Substitutions in a minibinder against a cyanobacterial IS200-like transposase domain

Target, a transposase IS200-like domain-containing protein from Cyanophyceae: MTIVETRHGTSLHHDRGKPITLYKPMTLYKGKYRVESTRLPHRDYSANGWYFVTICTRDRTFFFGDVISGEIHLSKIGQIAQQFWAEIPTHFKYVCIDAYVIMPNHIHGIIVIDRPHNTETRHGTSLHQSPSQSKDSANKFGPLKPNSLQSIVNGYKSSVTRWCRQNGHESFAWQPRFYDHIIRADESLDRIRDYIINNPAKWEDDKDNPANLWM

Starting binder, 90 residues: MSERERLEAEVDEALASLDISDETRATLRARFRERIARFPEVRMLPIMLPGIPPADIEAIRRAAEGSASLELVQSLWSGLLVLFFIRPRR

Predicted structure:
């Protein structure tokens, strides 16, 4: 099996005698900056923008299915994760999604937040946020909260977990937190979209390697 | 032509090819245009399909099975159908 280094075009078998399992599952996830980029406390994730996110399962367990011959074959949990992702825009006002992929042990996706200026002013008057209005939103991803990225992702993760508990998949668990990157105006959105879409084709060489997008 | 106008035209073309009633086509067009007004550059535009006649739902499902630009998804939460318009790669 050709390793990521061959894909990058220079060194074959930079193994140095180390066991593959020692580097693959933990090093790729927990490289010194991948999880840490999601640990910025107090960051305001409610700003308008396009956010690339990566959400991982606990211990990189393959809850969502397998990739076979470059194609994802979703488990039942994976189908639910995909379907609930598609439902994100129905639960969060001023939120949409773009490209996404459900991989066996993680999800990549683009979440778009675009609130109008008037919404913040109207929030000051509270006409749209009377206490009784929040009950309609609570039935899907919890109450209508500010459309912060953290609220959106945590609502999504909670919905999948709840379905799993209710349907005999009690061992399902997420890795805590998530990785995010707000896409800058000088970055190629199409390159990020291509990374997401091509994830299944590159699975065997680059399992759990979100760092390739960052390099 | 603006990105909004291009996306509106692409959606209109996809809807015109559907074997659905004129009333349904107008409803879908209006729902997509509301999403486009907010998100003119997203690749995937979802709309929900409450109130669409079953015969037109079936026509949409058939068209989506072979389509690169339309995908129909059943919500397990609400029971509502979600129709995605998916832009071709540039």

The site combines a helical face of the target, including Q83, F84, E87, P89, T90 and S159, with neighboring strands and loops that carry Y94, V95, C96, Y100, V112 and D114. The binder meets the first region mainly with its strands and the loop bearing L76 and W77, and the second with helix 2 and the residues that follow it. All structures and binding effects described here are computed, not measured. Each mutant is made from, and compared with, the incumbent, the best design so far.

(1) R38K, in helix 2, ranks about level with the starting design and is not carried forward. The arginine lies against target D114 and P116 and forms a salt bridge with D114, whereas the lysine only touches D114. Keeping a positive charge beside this aspartate may be sufficient.

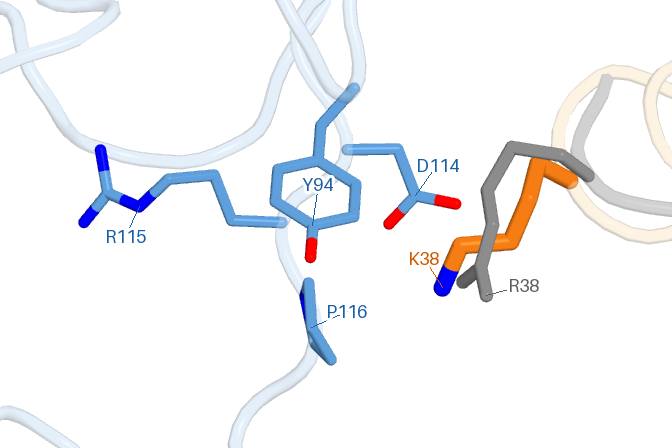
R38K near target Y94, D114, R115 and P116, with the old side chain gray, the new one orange and target residues blue. Here and below, any dashes link polar atoms that lie close in one sampled model; the description keeps to bonds found in a majority of the models.

(2) L80A, in strand 3, is predicted to bind better and becomes the incumbent. Neither leucine nor alanine makes a steady contact with the target, so the contacts leave the gain unexplained.

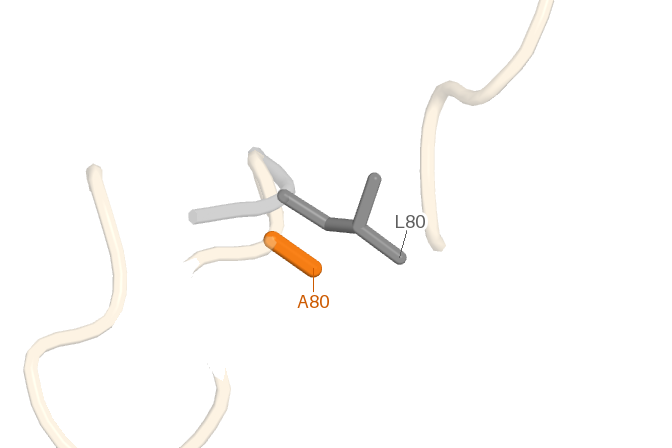
L80A, with no target residue close enough to be drawn.

(3) L76V, in the loop after strand 2, ranks far lower. Leucine reaches target Q83 and F84, while the shorter valine keeps only F84, and a new contact between binder S75 and target E87 does not compensate. Valine branches close to the backbone, which may suit this loop poorly.

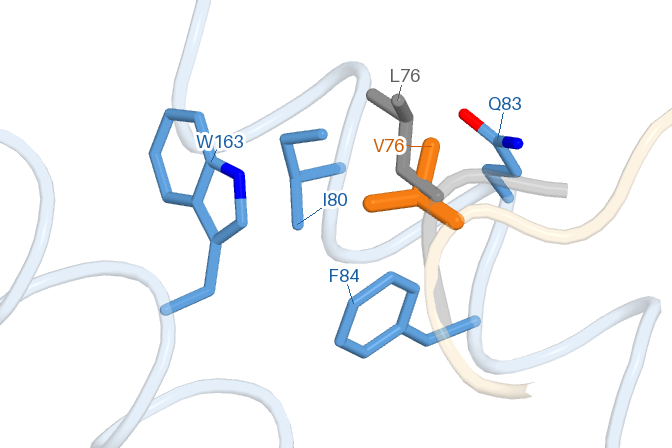
L76V near target I80, Q83, F84 and W163.

(4) With M44I, in strand 1, the binder is predicted to bind more tightly, and the substitution is kept. Methionine touches target A86, I97 and Y100, but isoleucine touches only Y100, and binder W77 loses a hydrogen bond to target S159. Lost contacts do not explain a gain; isoleucine's preference for strands may instead steady the binder.

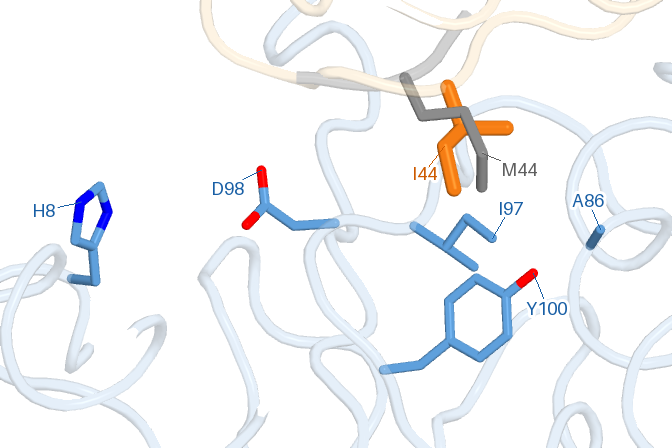
M44I near target H8, A86, I97, D98 and Y100.

(5) W77M, in the loop after strand 2, is predicted to bind far more weakly. The tryptophan nestles among target F84, E87, I88, H91, Y156 and S159; methionine leaves them all and touches K140 instead. Binder R35, P46 and F84 also lose contacts, suggesting that the broad ring helps seat the whole binder.

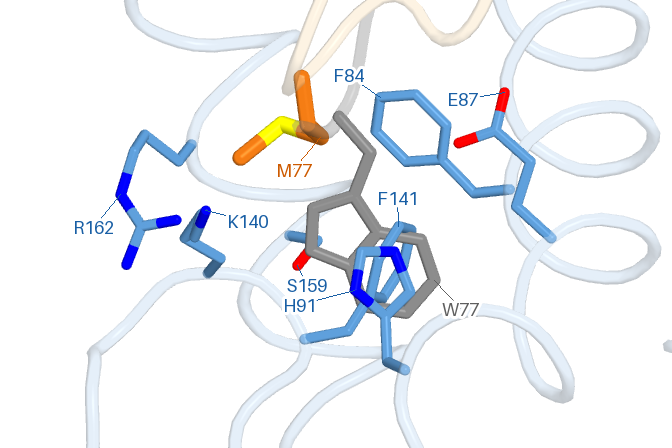
W77M near target F84, E87, H91, K140, S159 and R162.

(6) W77K also ranks far below the incumbent. Lysine keeps the contact with target F84 and hydrogen bonds to S159, but gives up the rest of the pocket, while binder R35 and P46 lose their hold on target P89 and T90, respectively. Neither flexible chain, neutral or charged, appears able to replace the aromatic surface.

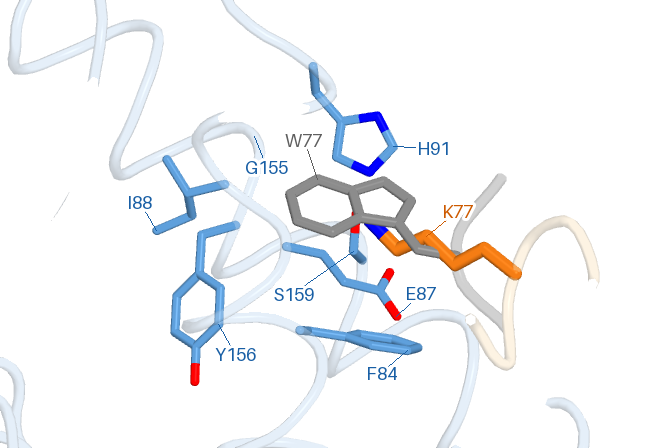
W77K near target F84, E87, I88, H91, Y156 and S159.

(7) S78R, at the next loop position, ranks far lower. Serine only grazes target H91. The mutant cannot be placed on the target with confidence, so no contacts can be assigned to the arginine.

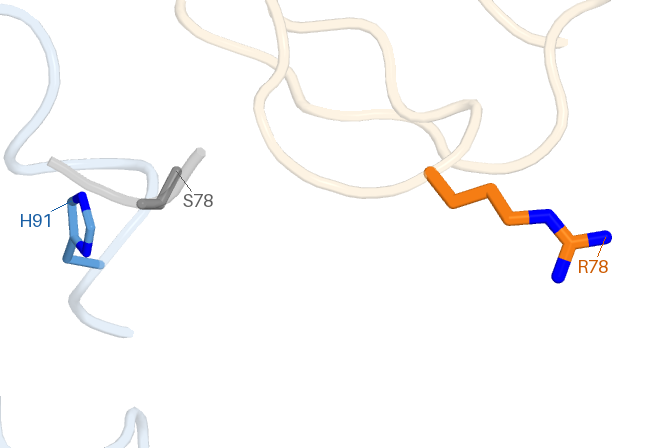
S78R near target H91, with the mutant laid onto the incumbent's pose.

(8) The predicted binding of S78N is also much worse. Asparagine brushes target H91 just as serine does, but binder W77 loses its contact with target Y156. Both replacements are larger than serine, so the loop may need a small residue here to position the tryptophan.

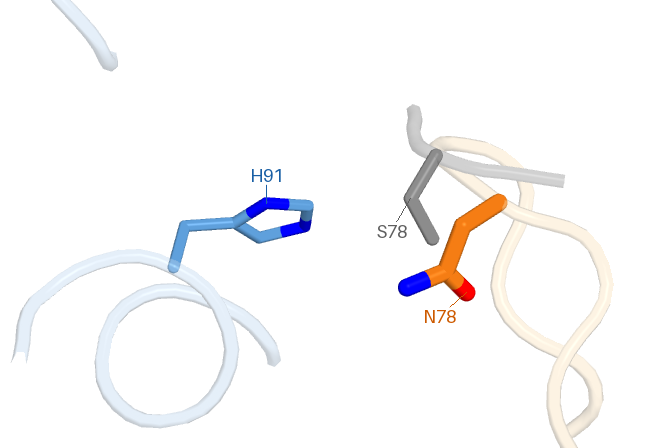
S78N near target H91.

(9) R35Y/F84M, in helix 2 and strand 3, is predicted to bind far worse. R35 rests on target P89 and hydrogen bonds to its backbone, whereas tyrosine scarcely reaches it. At binder position 84, methionine keeps phenylalanine's contact with target A86 but loses E87. Binder W77 regains its hydrogen bond to target S159, and the net loss cannot be assigned to either substitution.

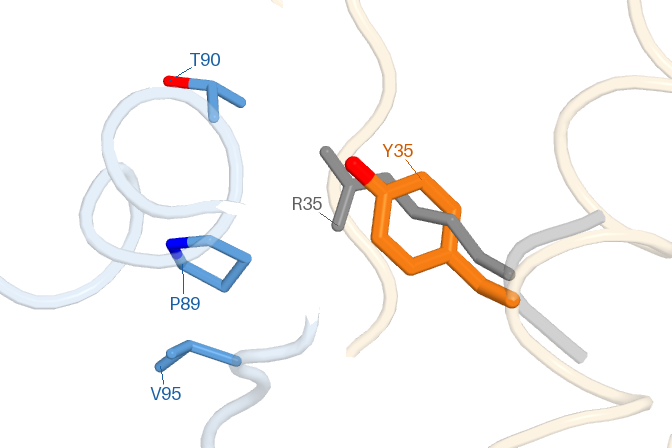
R35Y, from the double mutant, near target P89, T90 and V95.

(10) F84W alone ranks lower. Both rings lie against target A86 and E87, so the contacts do not account for the decline. Phenylalanine may simply fit this surface better than the bulkier tryptophan.

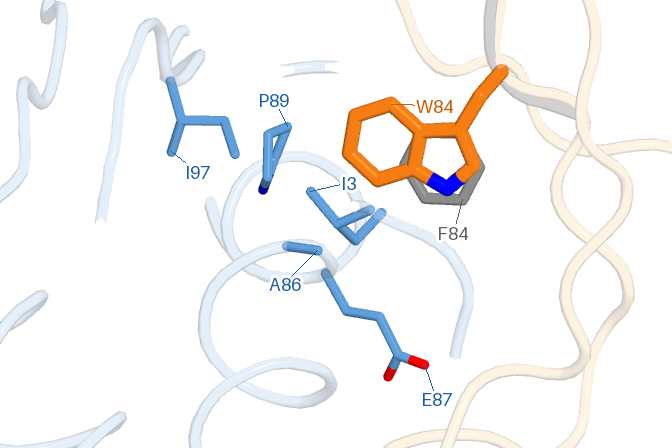
F84W near target I3, A86, E87, P89 and I97, with the incumbent laid onto the mutant's pose.

(11) F39Y/V82T, in the loop after helix 2 and in strand 3, is predicted to bind much more weakly. Tyrosine retains phenylalanine's contacts with target Y94, V95, C96, V112 and D114, and adds hydrogen bonds to the backbone of Y94 and V95. Threonine largely loses valine's contact with target T90, and binder R89 parts from target I197. Each substitution puts a hydroxyl on a nonpolar side chain, which may be costly to bury, but their effects are not separated.

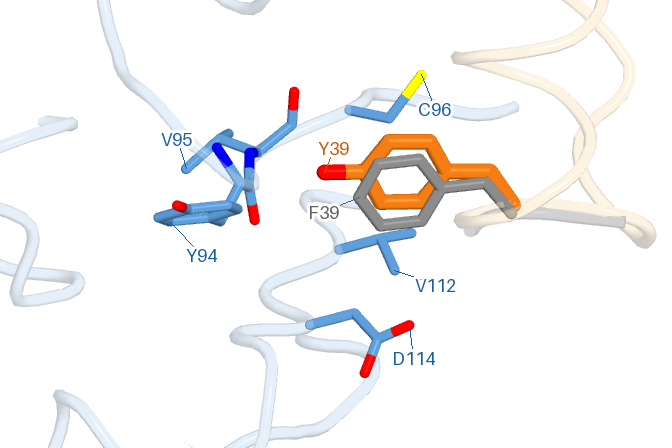
F39Y near target Y94, V95, C96, V112 and D114, with the incumbent laid onto the double mutant's pose.

(12) R38Y ranks below the incumbent. Tyrosine preserves arginine's contacts with target Y94 and P116 but loses D114, including the salt bridge and a hydrogen bond to its backbone. Since lysine is tolerated without a salt bridge, the likelier requirement is a flexible, positive side chain near D114.

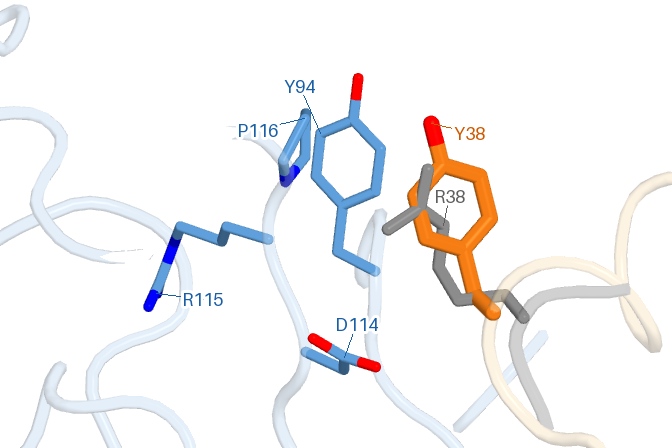
R38Y near target Y94, D114, R115 and P116.

(13) For R35A, the prediction is weaker binding. Alanine is too short to keep arginine's packing and hydrogen bond at target P89. Binder F84 also loses target E87, although binder W77 again bonds to target S159. Together with the tyrosine mutant, this suggests a role for a long hydrogen bond donor at position 35.

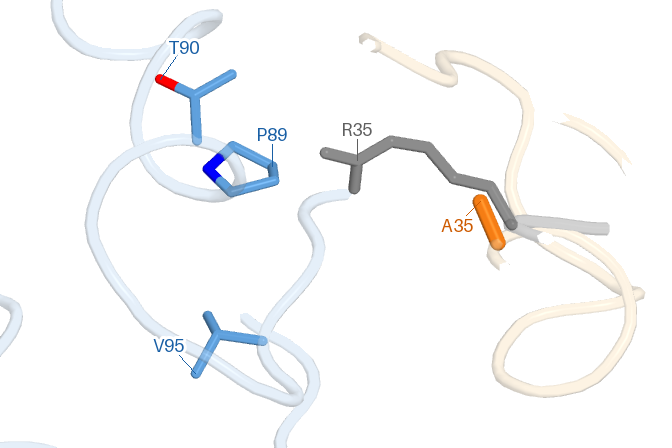
R35A near target P89, T90 and V95.

(14) S69R/L76P, both in loops, ranks higher and becomes the incumbent. Position 69 has no steady target contact as either serine or arginine. Leucine 76 touches only target F84 in the preceding design, while proline touches both F84 and W163. Proline may stiffen the loop and fit these aromatic rings in a way valine does not, but neither substitution is tested alone.

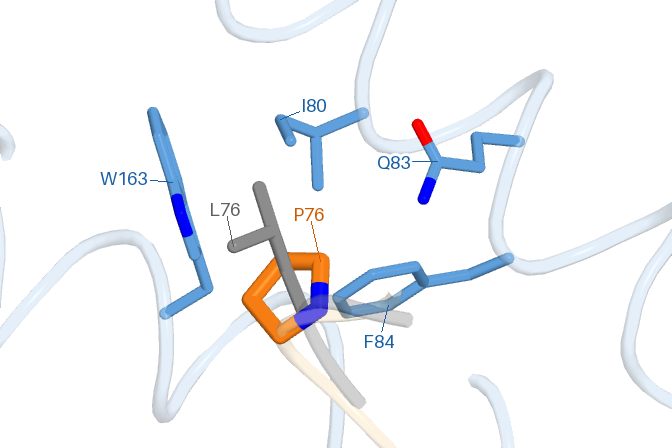
L76P, from the double mutant, near target I80, Q83, F84 and W163.

(15) M48K, in strand 1, is predicted to bind worse. Lysine touches target T90 as methionine does, but the contacts shift elsewhere: binder P76 trades target W163 for I80 and Q83, and binder W77 loses target F92 while bonding to S159. A charge beside T90 may disturb how the binder sits.

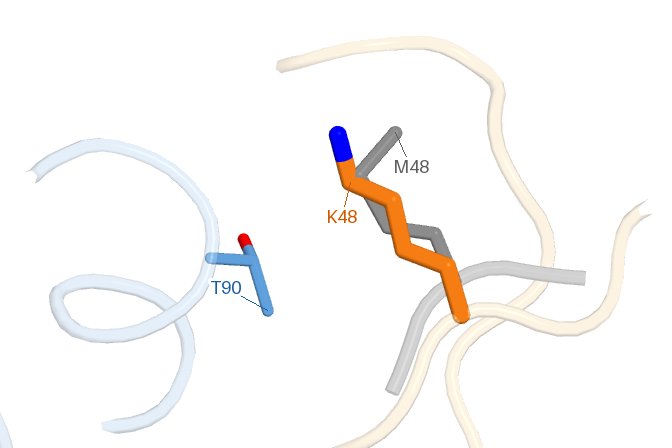
M48K near target T90.

The best design carries M44I/S69R/L76P/L80A. It ranks far higher than the starting design, and its interface is predicted with confidence.

Final binder: MSERERLEAEVDEALASLDISDETRATLRARFRERIARFPEVRILPIMLPGIPPADIEAIRRAAEGSARLELVQSPWSGALVLFFIRPRR

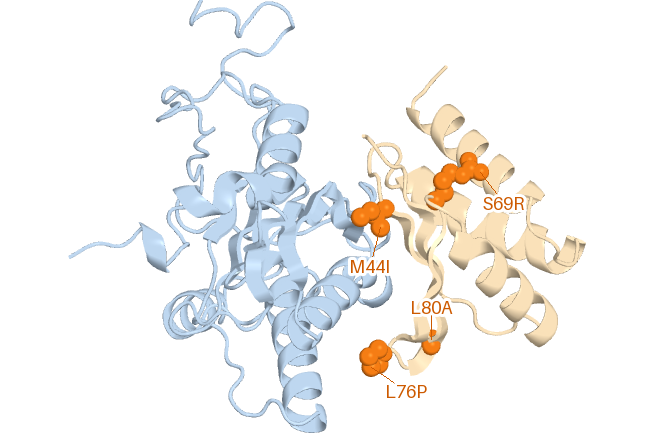
The final complex, with the target pale blue, the binder pale orange and side chains that differ from the start as orange spheres.

The predictions favor a large aromatic residue at binder position 77, where tryptophan fills the pocket formed by target F84, E87, I88, H91, F92, Y156 and S159. Its best-ranked neighbors are a small serine at 78 and, in combination with R69, a proline at 76 against target F84 and W163. On the other side, the favored design places F39 on the patch around target V95, C96 and V112, a positive residue at 38 beside target D114, and R35 at the backbone of target P89. Between these regions, nonpolar strand residues are preferred: I44 on target Y100, M48 on target T90 and binder F84 on target A86 and E87. Alanine is favored over leucine at 80, away from the contacts.

The predictions argue against flexible chains at 77, larger residues at 78, valine at 76, lysine at 48, tryptophan at 84, loss of the positive side chains at 35 or 38, and hydroxyls added at 39 and 82 together. Extra hydrogen bonds alone are a poor guide, since several lower-ranked mutants gain them.